Q: How does an antibody grip a mostly helical surface crowded with arginine, lysine and aspartate, where charges need partners and nonpolar patches are small? The target is a DUF4325 domain-containing protein from Streptococcus, and the binder is an Fv.

Target: MTILFVKDIIGDTLAVTADKGERVFKILKTNIENNEQTTLDFEGITDLISAFSNTALGQLYDVADADTLNRLIKVNPDTLHPSDRRTIDRSIKNSKNKREKDREFRKRLAEKMDSELNI

Starting binder: VH: EVQLVQSGAEVKKPGSSVKVSCKASGYTFTDYYTHWVRQAPGQGLEWIGEILPLINWIKYNQKFKDRATLTVDKSTSTAYMELSSLRSEDTAVYYCARADIEEDGGLGDVWGQGTLVTVSS VL: DIQMTQSPSSVSASVGDRVTITCKASQSVRNYLAWYQQKPGKSPKLLIYKTGNLQSGVPSRFSDSGSGTDFTLTISSLQPEDFATYFCQQDYSKTYTFGGGTKVEIK

A: It can pair with the charged tips and lie against the hydrocarbon stems beneath them. All structures and binding effects here are computed predictions, not measurements. HC and LC mark the binder's heavy and light chains, each numbered sequentially rather than by an antibody scheme. The template is the best design so far.

Q: Does HC I101T, in CDR-H3, make the binder less effective?

A: Yes, it is predicted to be far less effective. Isoleucine rests against target D89, R90 and K93, with a backbone hydrogen bond to R90. Threonine keeps only the D89 contact, probably because it is too small and polar to cover the arginine and lysine stems.

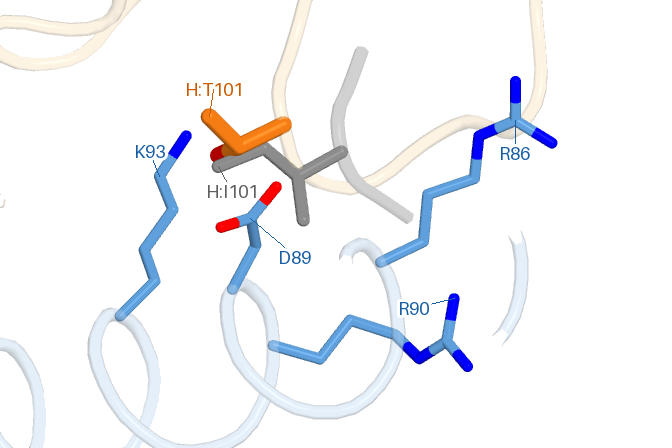
HC I101T, with the old side chain gray, the new one orange, and target R86, D89, R90 and K93 blue. The close-ups each come from a single predicted structure, whose polar contacts are dashed; the discussion ignores those that don't recur across predictions.

Q: Any binding penalty from HC I101T together with HC G106A, in the same loop?

A: Yes, a predicted penalty. HC A106 gains a backbone hydrogen bond to target R86, where glycine has no steady contact, and HC T101 keeps the one to target R90. Packing against target R90 and K93 is still missing, however, and HC D104 loses its salt bridge to target R86. Backbone bonds apparently cannot compensate.

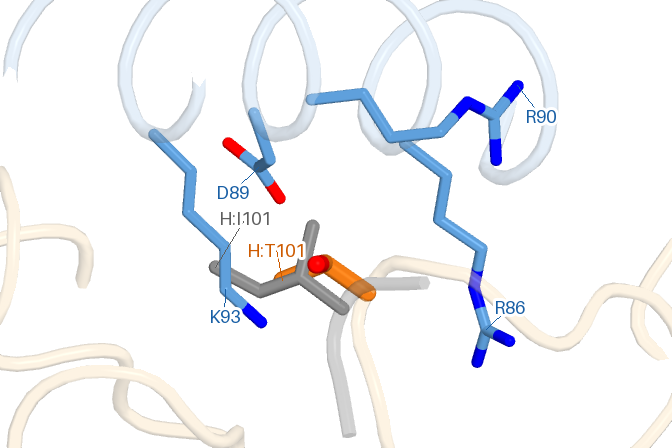
HC I101T beside target R86, D89, R90 and K93.

Q: Rate HC L54R in CDR-H2 with LC Y92S in CDR-L3: helps, hurts, or neutral?

A: It hurts badly in the prediction, and no reliable bound structure emerges. In the template, HC L54 touches target I92, K93 and K96, while LC Y92 lies against target H81. Arginine might repel the lysines, and serine gives up a ring, but their effects cannot be separated.

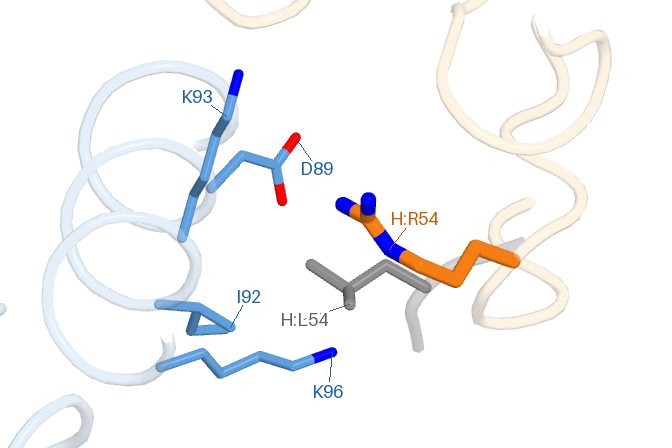
HC L54R near target D89, I92, K93 and K96.

Q: Up, down, or flat: how does HC G105S with LC K94Y affect binding?

A: Up, as modelled, and this variant becomes the template. LC 94 leaves target D78, giving up packing and a hydrogen bond to its backbone, and settles against target P82. Aromatic rings often suit proline's nonpolar face. LC D91 also gains a backbone hydrogen bond to target R86. HC 105 goes from grazing that arginine to no steady contact, though it could influence loop shape, so neither substitution gets sole credit.

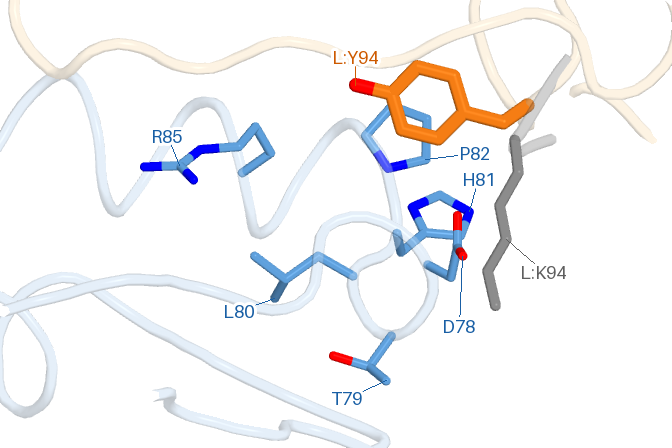
LC K94Y with target D78, T79, L80, H81, P82 and R85.

Q: Imagine the template with only LC Y92N and LC Y96I changed. How would affinity compare?

A: Predicted affinity is lower. LC N92 still hydrogen-bonds to target H81 but no longer packs there. LC I96 loses both the tyrosine's contact with target P82 and its hydrogen bond to target R86. LC Y94 also shifts from that proline to target D78, suggesting that aromatic cover of the proline matters.

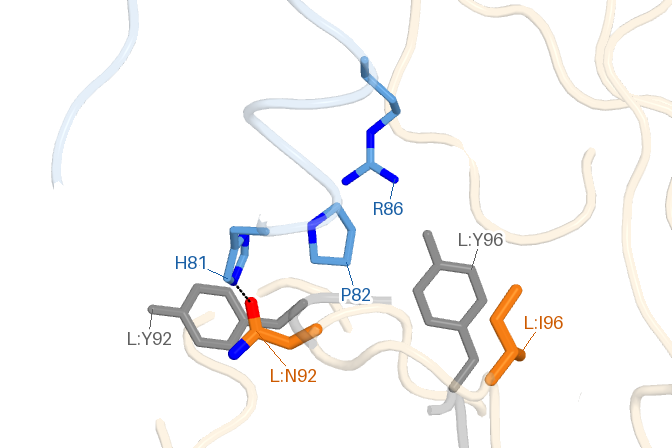
LC Y92N and LC Y96I with target H81, P82 and R86.

Q: Does HC W57D with HC D104S make the binder less effective?

A: No, it is predicted to be about equally effective, and the template stays. HC 57 gives up target V75 and P77 but adds a salt bridge to its contact with target R85, while sitting near the like charge of target D89. HC S104 loses salt bridges to target R86 and R90. The contacts don't fully explain why this costs so little.

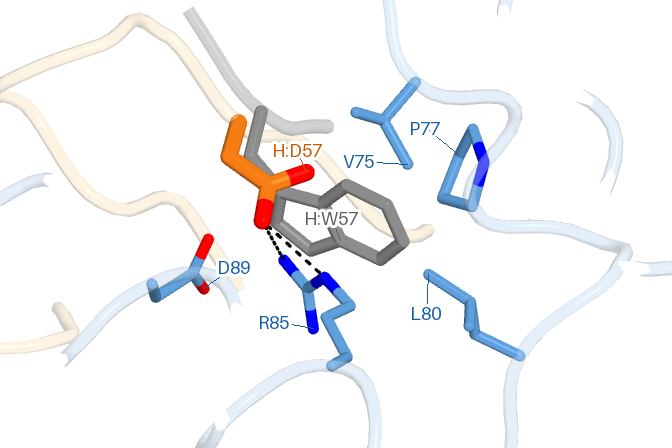
HC W57D among target V75, P77, L80, R85 and D89.

Q: Any penalty from LC Y96T alone?

A: Yes, a large predicted one, with no dependable bound arrangement. Threonine is probably too short to do both of tyrosine's jobs, covering target P82 and hydrogen-bonding to target R86.

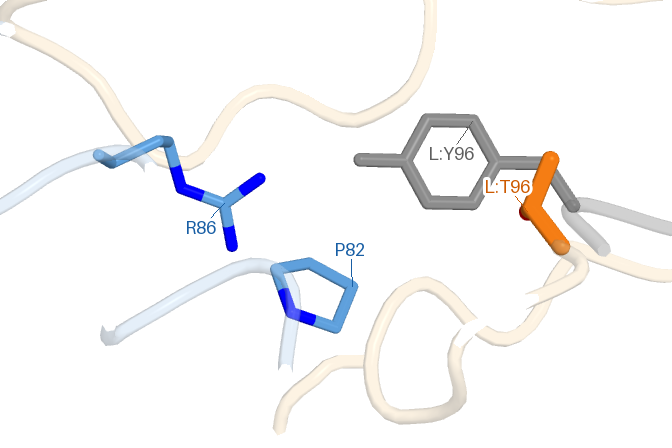
LC Y96T beside target P82 and R86.

Q: Rate HC W57Y: helps, hurts, or neutral?

A: It helps predicted binding and joins the template. Tyrosine keeps the contacts with target P77 and R85 and releases V75, while LC Y32 gains contact with target S83. The smaller ring may fit this partly polar patch more comfortably.

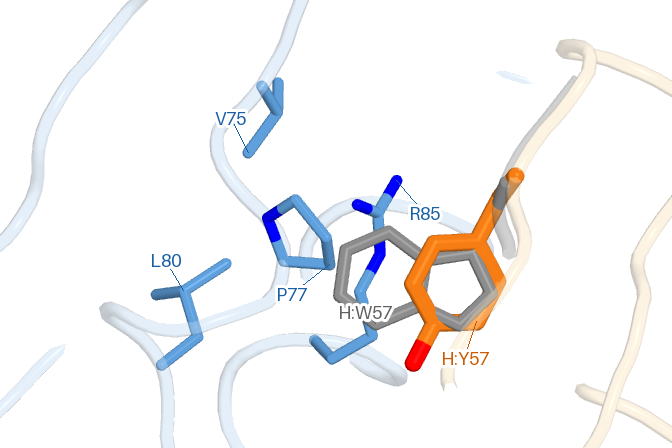
HC W57Y among target V75, P77, L80 and R85.

Q: Up, down, or flat for HC I55T with HC E103L?

A: Flat, by prediction, so neither is kept. Threonine touches target I92 just as isoleucine does. HC 103 only skims target R86 and R90 with either side chain, so its charge seems to contribute little.

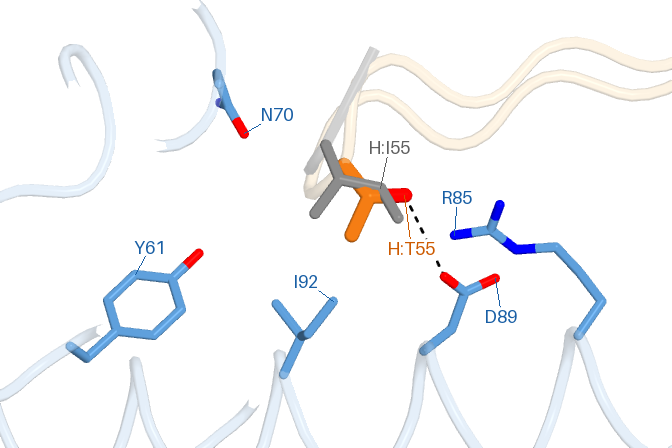
HC I55T with target Y61, N70, R85, D89 and I92.

Q: Imagine a variant differing only by HC Y33W, in CDR-H1, and HC I101V. How would its affinity compare?

A: Expected affinity is far lower, and the binder cannot be placed with confidence. In the template, HC Y33 lies against target R86 and D89 and hydrogen-bonds to the latter. Tryptophan is bulkier and lacks the hydroxyl. Valine trims a side chain touching target D89 and K93. This variant alone cannot apportion the loss.

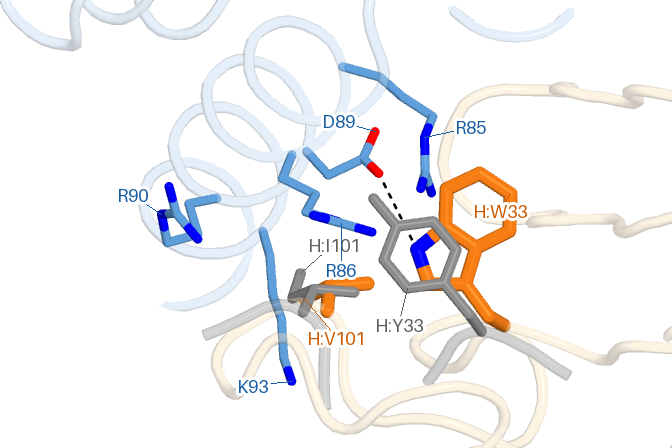
HC I101V and HC Y33W with target R85, R86, D89, R90 and K93.

Q: Does HC Y57W with LC Y94K make the binder less effective?

A: Yes, far less, as computed. Both restore starting residues. Tryptophan spreads over target V75, R85, I88 and D89, lysine returns to target D78, and salt bridges appear elsewhere. Yet the two positions let go of target P77 and P82, so those proline contacts may be worth more than the added ones.

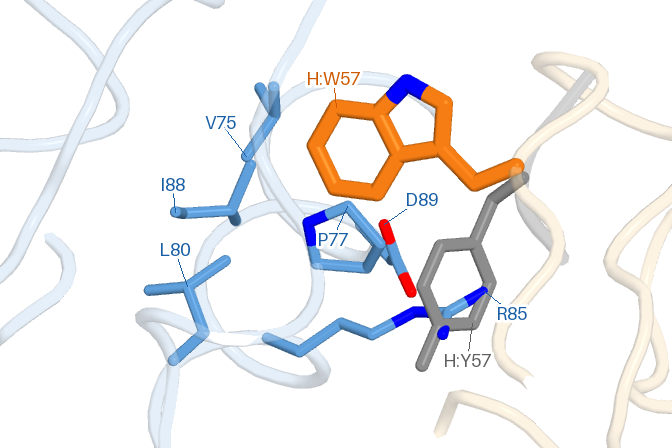
HC Y57W among target V75, P77, L80, R85, I88 and D89.

Q: Any penalty from HC I55T by itself?

A: None is predicted, and no bonus either, so the template stands. The contact with target I92 persists, and HC L54 joins it. Threonine's methyl group may supply enough nonpolar surface here.

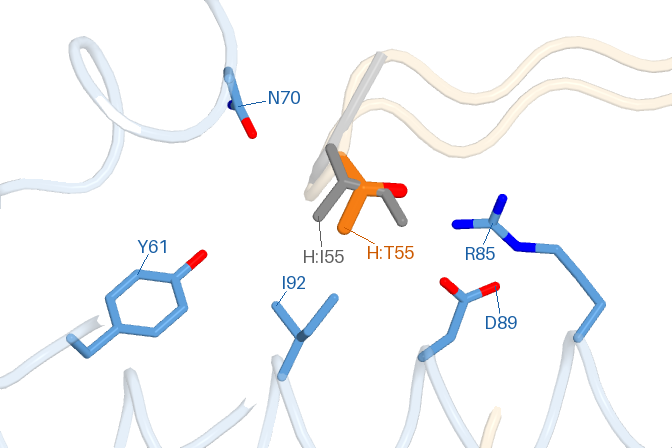
HC I55T near target Y61, N70, R85, D89 and I92.

Q: Rate HC I55T with HC L107A: helps, hurts, or neutral?

A: It helps in the prediction, and both enter the template. HC T55 keeps its contact with target I92 and now hydrogen-bonds to target R85 and D89. HC D31 gains a salt bridge to target K96, while HC D104 loses one to target R90. Since HC I55T alone is neutral, the gain appears to need HC L107A, by itself or in combination. Neither leucine nor alanine makes steady target contact there, so the effect is presumably indirect, perhaps through the shape of CDR-H3.

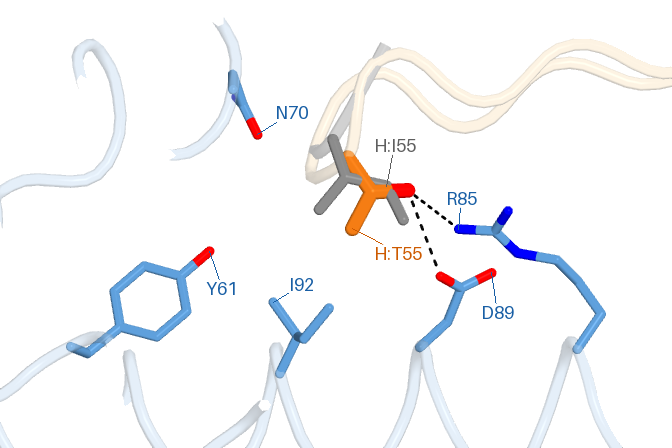
HC I55T alongside target Y61, N70, R85, D89 and I92.

Q: Up, down, or flat for HC I101V alone?

A: Flat, as modelled, and isoleucine stays. Valine loses the backbone hydrogen bond to target R90 but still covers D89, R90 and K93. It is about threonine's size, which points to polarity as threonine's problem. It also makes HC Y33W the likelier culprit in the earlier pair, although the template has since changed.

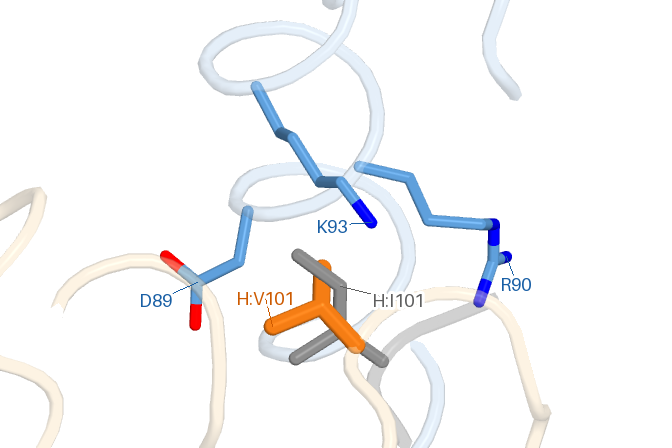
HC I101V beside target D89, R90 and K93.

Q: Imagine changing only HC S105G and HC G106V. How would affinity compare?

A: Computed affinity is lower. Both positions merely brush target R86 before and after, but neighboring HC D104 loses its salt bridge to that arginine and its hydrogen bond to target S83. HC T55 also loses its bond to target R85. An altered loop conformation is a plausible cause.

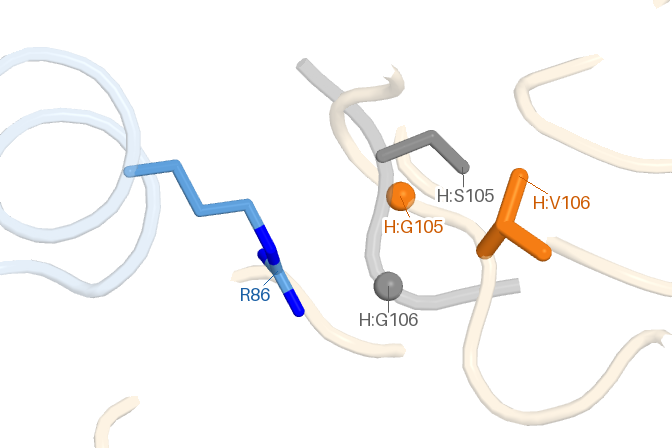
HC G106V and HC S105G near target R86.

Q: Which design is best overall?

A: The one carrying HC I55T, W57Y, G105S and L107A with LC K94Y. It is predicted to bind far better than the start, with a confidently modelled interface.

Final binder: VH: EVQLVQSGAEVKKPGSSVKVSCKASGYTFTDYYTHWVRQAPGQGLEWIGEILPLTNYIKYNQKFKDRATLTVDKSTSTAYMELSSLRSEDTAVYYCARADIEEDSGAGDVWGQGTLVTVSS VL: DIQMTQSPSSVSASVGDRVTITCKASQSVRNYLAWYQQKPGKSPKLLIYKTGNLQSGVPSRFSDSGSGTDFTLTISSLQPEDFATYFCQQDYSYTYTFGGGTKVEIK

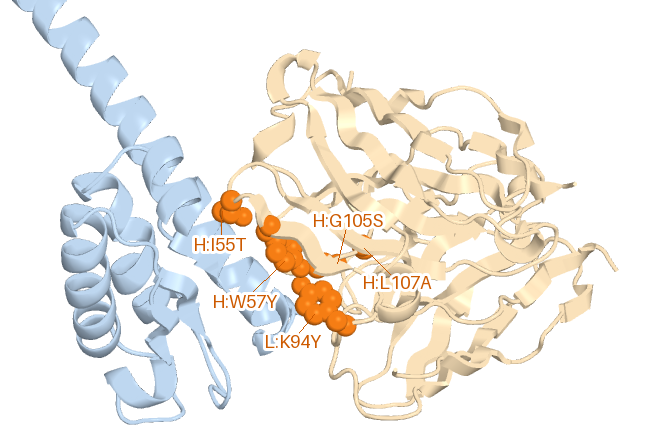
The whole final complex, with the target pale blue, the binder pale orange, and side chains that differ from the start as orange spheres.

Q: What does this target want from a binder?

A: The predictions favor tyrosines against its prolines: HC 57 at target P77, and LC 94 and 96 at target P82, with LC Y92 beside them at target H81. They favor isoleucine or valine at HC 101 across target D89, R90 and K93. With less certainty, since the evidence comes from paired substitutions, they favor leucine at HC 54, tyrosine at HC 33 bonding to target D89, and threonine at HC 55 accompanied by alanine at HC 107.

They argue against threonine at HC 101 or LC 96 and, more tentatively, against arginine near the target's lysines, tryptophan at HC 33, and glycine and valine together at HC 105 and 106. Charged as this site is, extra salt bridges do not reliably improve predicted binding, and well-placed rings and nonpolar side chains appear to matter more.